Interviewer: The target is the transcriptional activator HlyU from a Phyllobacteriaceae bacterium: MSFLKKLFGLGGAAAPADEPAAETRDYKGYVIAAAPLREGAQWRLAGSVSRETDKGRQEHRFIRADVFADRADAIRFAFMKGERLVDELGENVFL

The starting binder is a nanobody, numbered sequentially along its chain: QVQLQESGGGLVQAGGSLRLSCAASGNTFSLLLMGWYRQAPGKEREFVAAISWEGRTGYADSVKGRFTISRDNAKNTVYLQMNSLKPEDTAVYYCASLSADYWGQGTQVTVSS

Modelled complex:
Amino acid sequence: MSFLKKLFGLGGAAAPADEPAAETRDYKGYVIAAAPLREGAQWRLAGSVSRETDKGRQEHRFIRADVFADRADAIRFAFMKGERLVDELGENVFL
Amino acid sequence: QVQLQESGGGLVQAGGSLRLSCAASGNTFSLLLMGWYRQAPGKEREFVAAISWEGRTGYADSVKGRFTISRDNAKNTVYLQMNSLKPEDTAVYYCASLSADYWGQGTQVTVSS
Repeated sequence: MSFLKKLFGLGGAAAPADEPAAETRDYKGYVIAAAPLREGAQWRLAGSVSRETDKGRQEHRFIRADVFADRADAIRFAFMKGERLVDELGENVFL
Repeated sequence: QVQLQESGGGLVQAGGSLRLSCAASGNTFSLLLMGWYRQAPGKEREFVAAISWEGRTGYADSVKGRFTISRDNAKNTVYLQMNSLKPEDTAVYYCASLSADYWGQGTQVTVSS
């Protein structure tokens, strides 16, 4: 759980100079973040689904076995995964 | 490596009950959010129920009040108690780790009129 927060924090507003920032998309009231993990010459599919509420931010992180040579592919599939989670689970993604 | 194995499926008359079990193994992260999905022939799979490690539960509207998901963390087993079964509940039921996207092979549930 905290490992993705460290990665997003590192890749977000305070990202190192050469590390790409996480990409986000609004989807049906949720925020989907695509944040592939660099693994040598490949990128592992990873990201999160989140939502802001009056009681705080809810978040579900995902990391899959899929790896890609092209970061753009990893990003595209991370968004597809996040959107599928929202479509199938809705708010149950945060249980 | 996560492994999930479902059991308890079968043929049951409408109005009857079945209890599905899912024996799970894997690291703790992979078992934090577990659930059941189902897929009828020619249809997309659909969410049925989910349970967190702490026991918080959620259900699809189509099964609320009839199905109960539970877990025994000492046995790494997740259960789906299905009551008041209807023919439209006929499907292959899959146990899943929702955090790690691992799926069992499924168990057939057939509800006859």

Designer: Every structure and outcome here is predicted, and none is measured.

Interviewer: The first step is A50W, in the binder's CDR2 loop, where alanine just grazes target L95. True or false: this variant binds less tightly than the starting design.

Designer: True, far less tightly by prediction. No reliable bound arrangement emerges, perhaps because tryptophan's large ring has no room there.

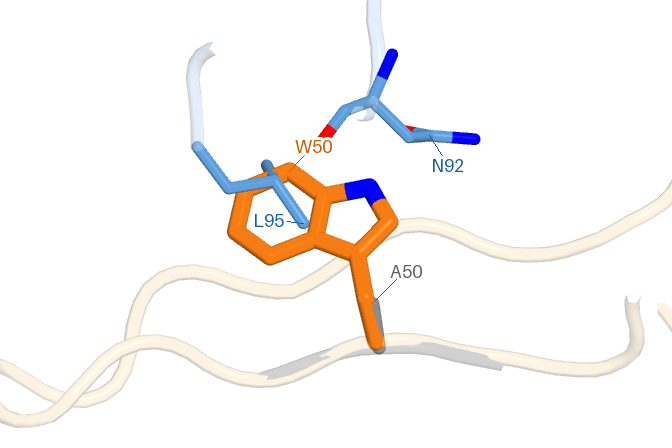
A50W is overlaid on the earlier pose near target N92 and L95, with the old side chain gray, the new one orange and target residues blue. Dashes in these pictures mark polar contacts in a single prediction; the text goes by what most predictions agree on, which may be fewer bonds.

Interviewer: Next come A100S and D101Y in CDR3. A100 has no lasting contact, while D101 forms salt bridges with target R64 and K81. Is this an improvement?

Designer: Yes, a predicted improvement, and it becomes the running best. Both new residues make backbone hydrogen bonds to target R64, and binder L98 gains one to target H60. Y101 rests against target R64, K81, R84 and L85. These gains may offset the lost salt bridges, though neither mutation can be credited alone.

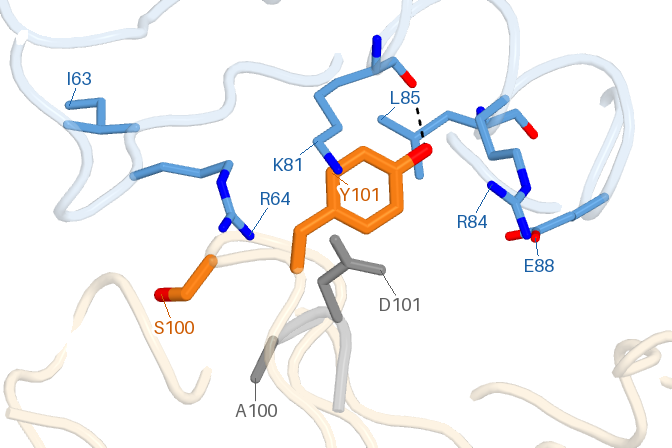
A100S and D101Y are shown with target I63, R64, K81, R84, L85 and E88.

Interviewer: Binder S99 pairs backbone to backbone with target I63. Does S99K hold on more tightly?

Designer: Seemingly yes, in the model, so it carries forward. Lysine keeps that pairing, lies against target H60 and hydrogen-bonds to the backbone of target R61. Its long reach and polar tip probably suit this strand.

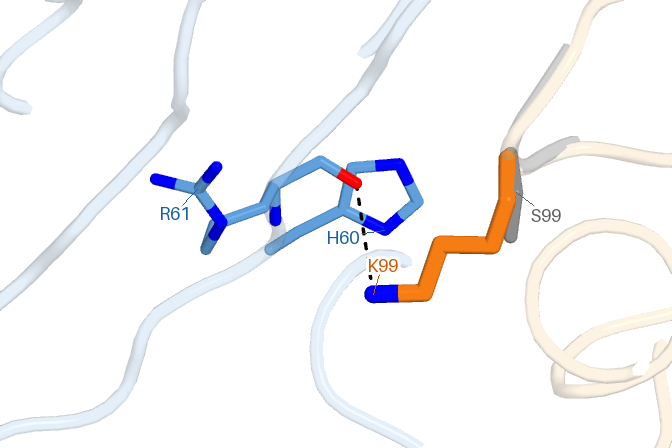
S99K is shown beside target H60 and R61.

Interviewer: K99P replaces that lysine, and R56N replaces a CDR2 arginine that touches target L95 and hydrogen-bonds to its backbone. Briefly: this pair and binding?

Designer: It impairs predicted binding. N56 still touches target L95, and P99 keeps target H60 and I63, but the hydrogen bonds to the L95 and R61 backbones disappear. Either loss could matter, despite a new contact between binder L33 and target V93.

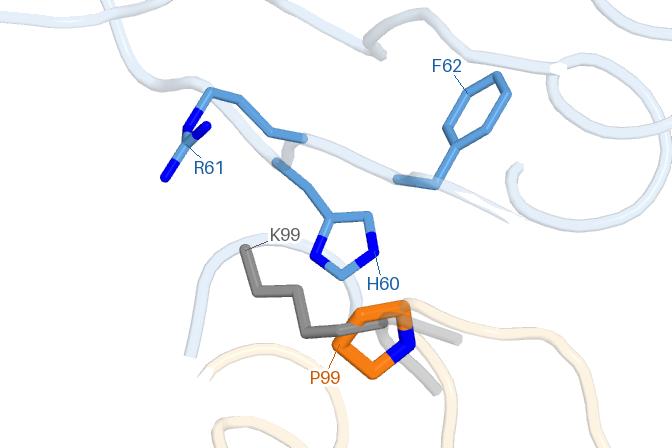
K99P is shown with target H60, R61 and F62.

Interviewer: Binder G58, in CDR2, brushes target N92 and L95. What is your best estimate: does G58P strengthen, weaken or preserve binding?

Designer: It weakens it greatly, by this prediction, leaving no credible complex. Proline may crowd the site or forbid a backbone shape that glycine allows.

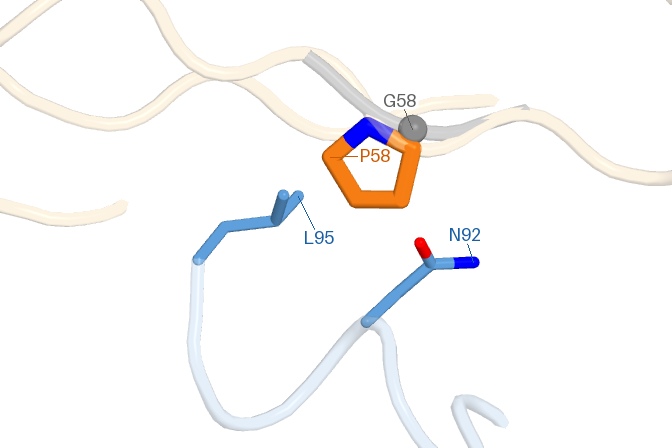
G58P is overlaid on the earlier pose near target N92 and L95.

Interviewer: G58M changes the same glycine, together with L98Q. Binder L98 lies against target L89, besides its backbone bond to target H60. Is this stronger or weaker than the running best?

Designer: Much weaker, as computed, with no dependable placement. Methionine may be too bulky, or glutamine too polar for a leucine neighbour; this step cannot separate them.

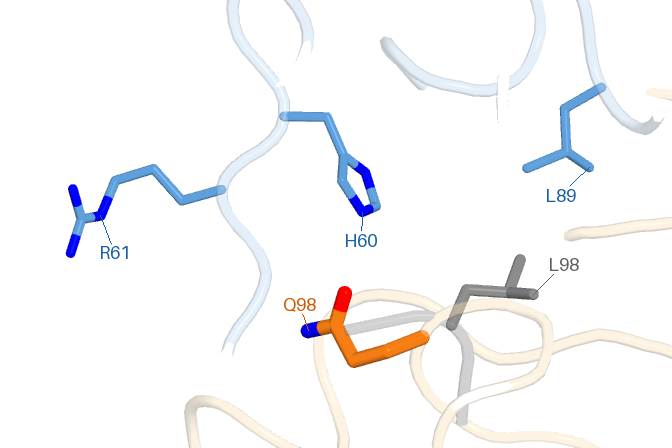
L98Q is overlaid on the earlier pose with target H60, R61 and L89.

Interviewer: K99W replaces the lysine that meets target H60, R61 and I63. True or false: it binds less tightly than the running best.

Designer: True, and the predicted drop is large. The binder finds no convincing position. A broad, rigid ring probably cannot follow the strand as a flexible lysine does.

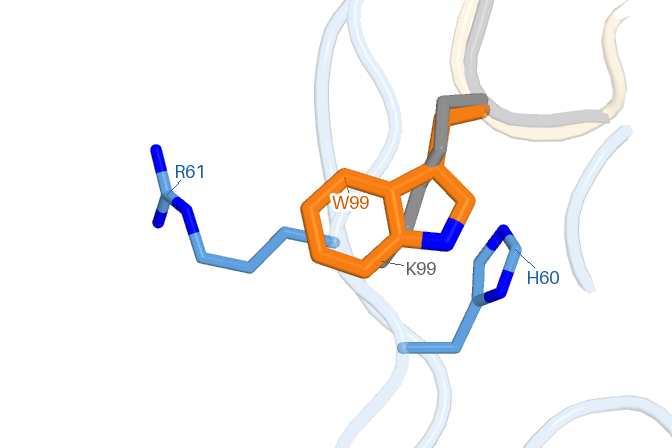
K99W is overlaid on the earlier pose beside target H60 and R61.

Interviewer: In CDR1, binder F29 sits against target R61, F62 and I63. Is F29L an improvement?

Designer: No, a large predicted regression. L29 makes no stable contact, and the backbone bonds from binder L98 to target H60 and binder K99 to target I63 vanish. The aromatic ring may help seat the binder so that CDR3 lines up with the strand.

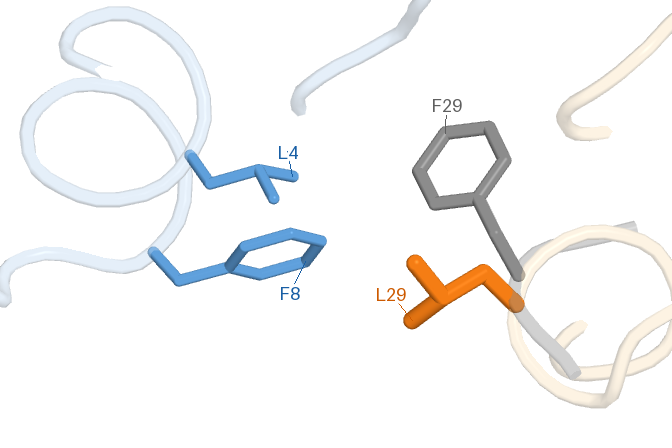
F29L is shown with target L4 and F8, with the old binder overlaid on the new pose.

Interviewer: R56P and G58D replace the arginine bonded to target L95 and the glycine near target N92 and L95. Does this variant hold on more tightly?

Designer: Seemingly not; its modelled grip loosens sharply, and no trustworthy complex forms. Proline cannot supply arginine's hydrogen bond, and aspartate adds bulk and charge. Either could be responsible.

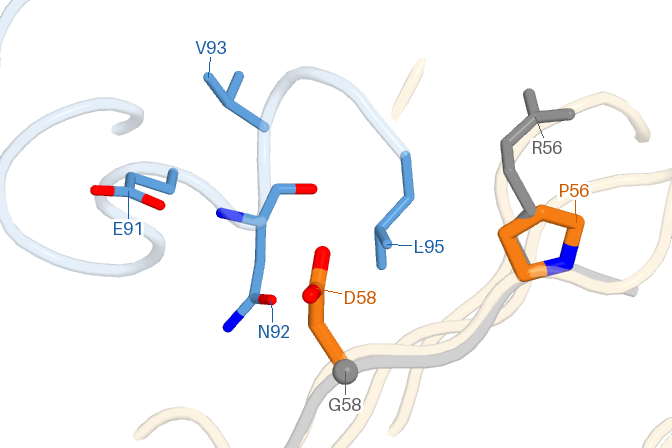
R56P and G58D are overlaid on the earlier pose with target E91, N92, V93 and L95.

Interviewer: F29I changes the ring against target R61, F62 and I63, while S52V changes a CDR2 serine touching target L95. Briefly, their effect on binding?

Designer: They impair it severely in the prediction, with no clear docking position. Losing the ring is a plausible cause, given F29L, but valine may contribute.

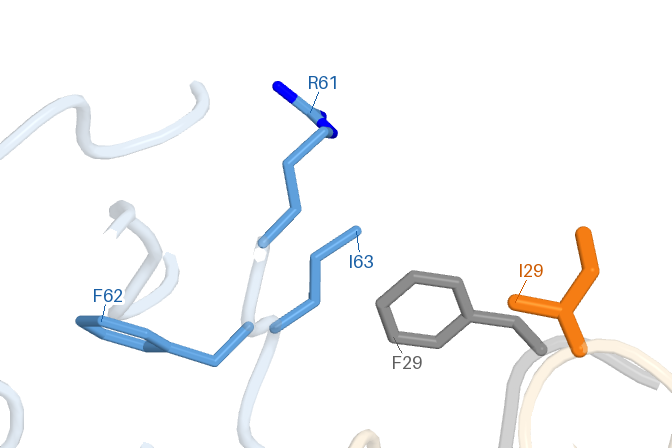
F29I is overlaid on the earlier pose with target R61, F62 and I63.

Interviewer: L98A shortens the leucine against target L89, and S100D replaces a serine that now only skims target I63 and R64. Would you estimate stronger, weaker or preserved binding?

Designer: Far weaker, by this prediction, and the placement is too uncertain to read contacts from. Alanine may fall short of target L89, or aspartate may fit poorly despite the nearby arginine.

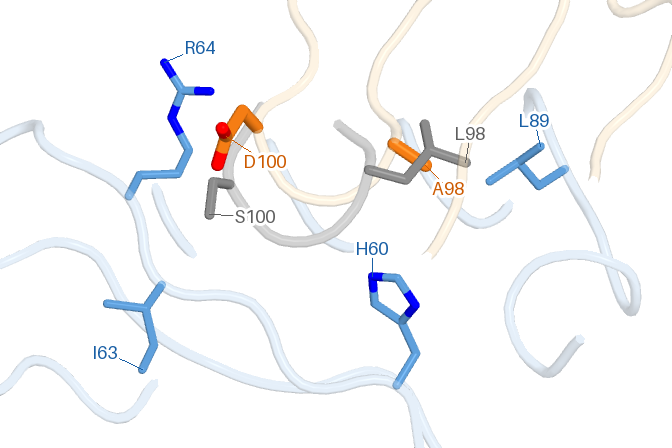
L98A and S100D are shown with target H60, I63, R64 and L89.

Interviewer: T57S alters a CDR2 threonine lightly touching target L95. Y101D restores aspartate where tyrosine now leans on target R64 and K81. Is this a stronger or weaker binder?

Designer: A much stronger one, as modelled, and the new running best. D101 regains its salt bridges with R64 and K81, binder S100 hydrogen-bonds to the backbone of target I63, and S57 stays marginal. Binder L98 and K99 lose their contacts with target H60, and binder R45 nears the like-charged target K81. Charge pairing plausibly outweighs those costs, which suggests tyrosine is not the source of the earlier gain, though neither step isolates it.

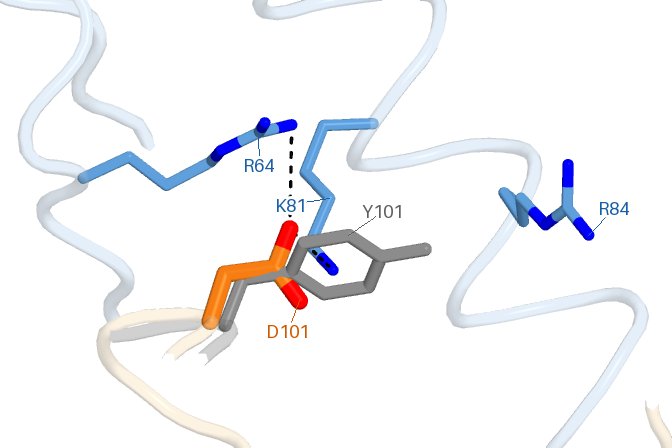
Y101D is shown with target R64, K81 and R84.

Interviewer: L98G removes the side chain touching target L89. True or false: it binds less tightly than the running best.

Designer: True, far less tightly in the model. G98 makes a backbone hydrogen bond to target H60, but the L89 contact goes, as does the hydrogen bond from binder Y37 to target E88. Lost hydrophobic packing and a floppier loop probably outweigh contacts gained elsewhere.

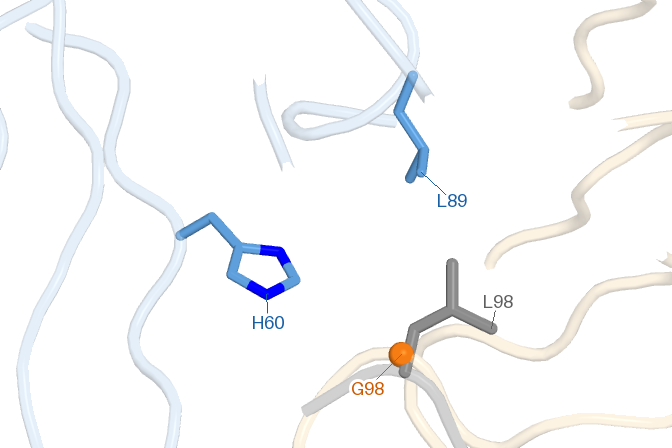
L98G is shown with target H60 and L89.

Interviewer: L98I changes the same leucine beside target L89. Is that an improvement?

Designer: Yes, a predicted improvement, and it is kept. I98 still meets L89. Binder F47 gains contact with target E88 as binder Y37 loses its hydrogen bond there, and binder R45 no longer sits near target K81. Isoleucine's branching may adjust the fit and ease that repulsion.

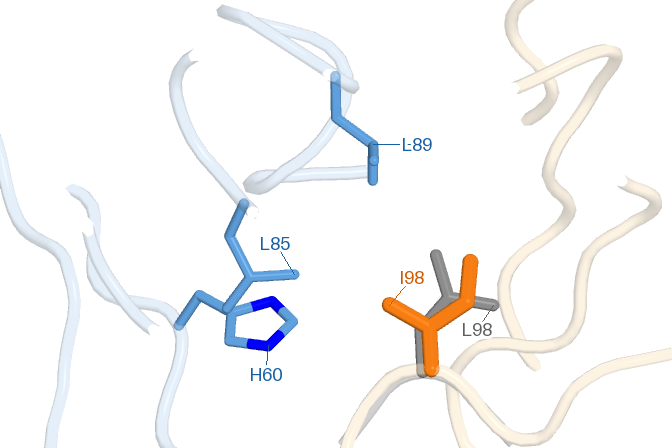
L98I is shown with target H60, L85 and L89.

Interviewer: G58H and Y59F change CDR2 residues that graze target N92, with G58 also near target L95. Does this variant grip more tightly?

Designer: Seemingly not; its computed grip is far looser. H58 touches and hydrogen-bonds to N92, and binder Y37 regains its bond to target E88, but binder I98 loses target L89. Histidine's bulk may shift the binder, although Y59F could share the blame.

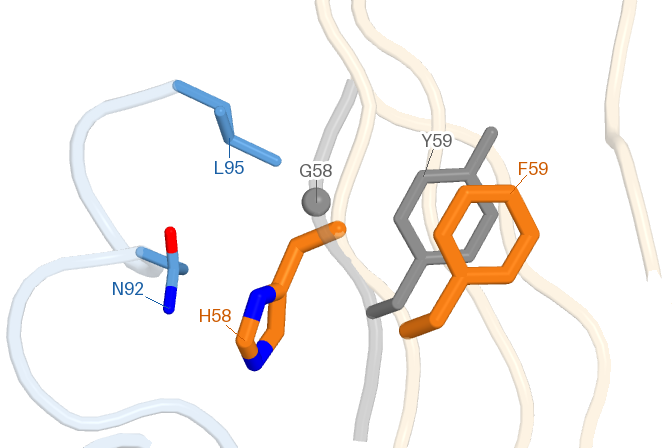
G58H and Y59F are shown with target N92 and L95.

Interviewer: Binder K99 still bonds to the backbones of target R61 and I63. Briefly: K99L and binding?

Designer: It greatly impairs predicted binding. L99 keeps the I63 pairing and nestles against target H60 and F62, but the R61 bond is lost. That polar link seems to matter more than added packing, here or elsewhere.

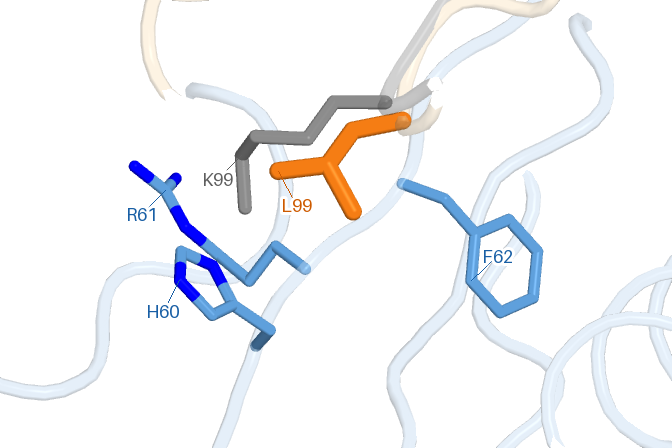
K99L is shown with target H60, R61 and F62.

Interviewer: Which design is best overall?

Designer: The one carrying T57S, L98I, S99K and A100S, predicted to bind far better than the start: QVQLQESGGGLVQAGGSLRLSCAASGNTFSLLLMGWYRQAPGKEREFVAAISWEGRSGYADSVKGRFTISRDNAKNTVYLQMNSLKPEDTAVYYCASIKSDYWGQGTQVTVSS

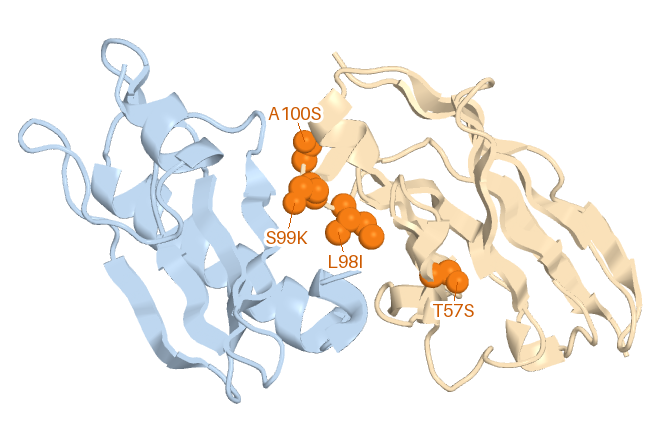
The final complex shows the target in pale blue and the binder in pale orange, with side chains that differ from the start as orange spheres.

Interviewer: What does this target want from a binder?

Designer: Along the target's strand from R61 to I63, the predictions favor an aromatic ring at binder position 29, and lysine at 99 and serine at 100 to hydrogen-bond with the target backbone. Binder position 101 appears to suit aspartate, facing the positive target R64 and K81, while binder Y102 rests on target A65.

Against target L89, in a helix, they favor a branched hydrophobic residue at binder 98, with isoleucine ahead of leucine. The binder's framework residues Y37 and F47 cover the same patch. At target L95, binder L33 and R56 provide packing, and the arginine also bonds to the backbone.

They disfavor bulk at binder 50, losing the ring at 29, shrinking 98 and putting a hydrophobic residue at 99. Glycine at 58 looks worth keeping too, since every variant replacing it fares far worse in the predictions, although only proline is tested alone.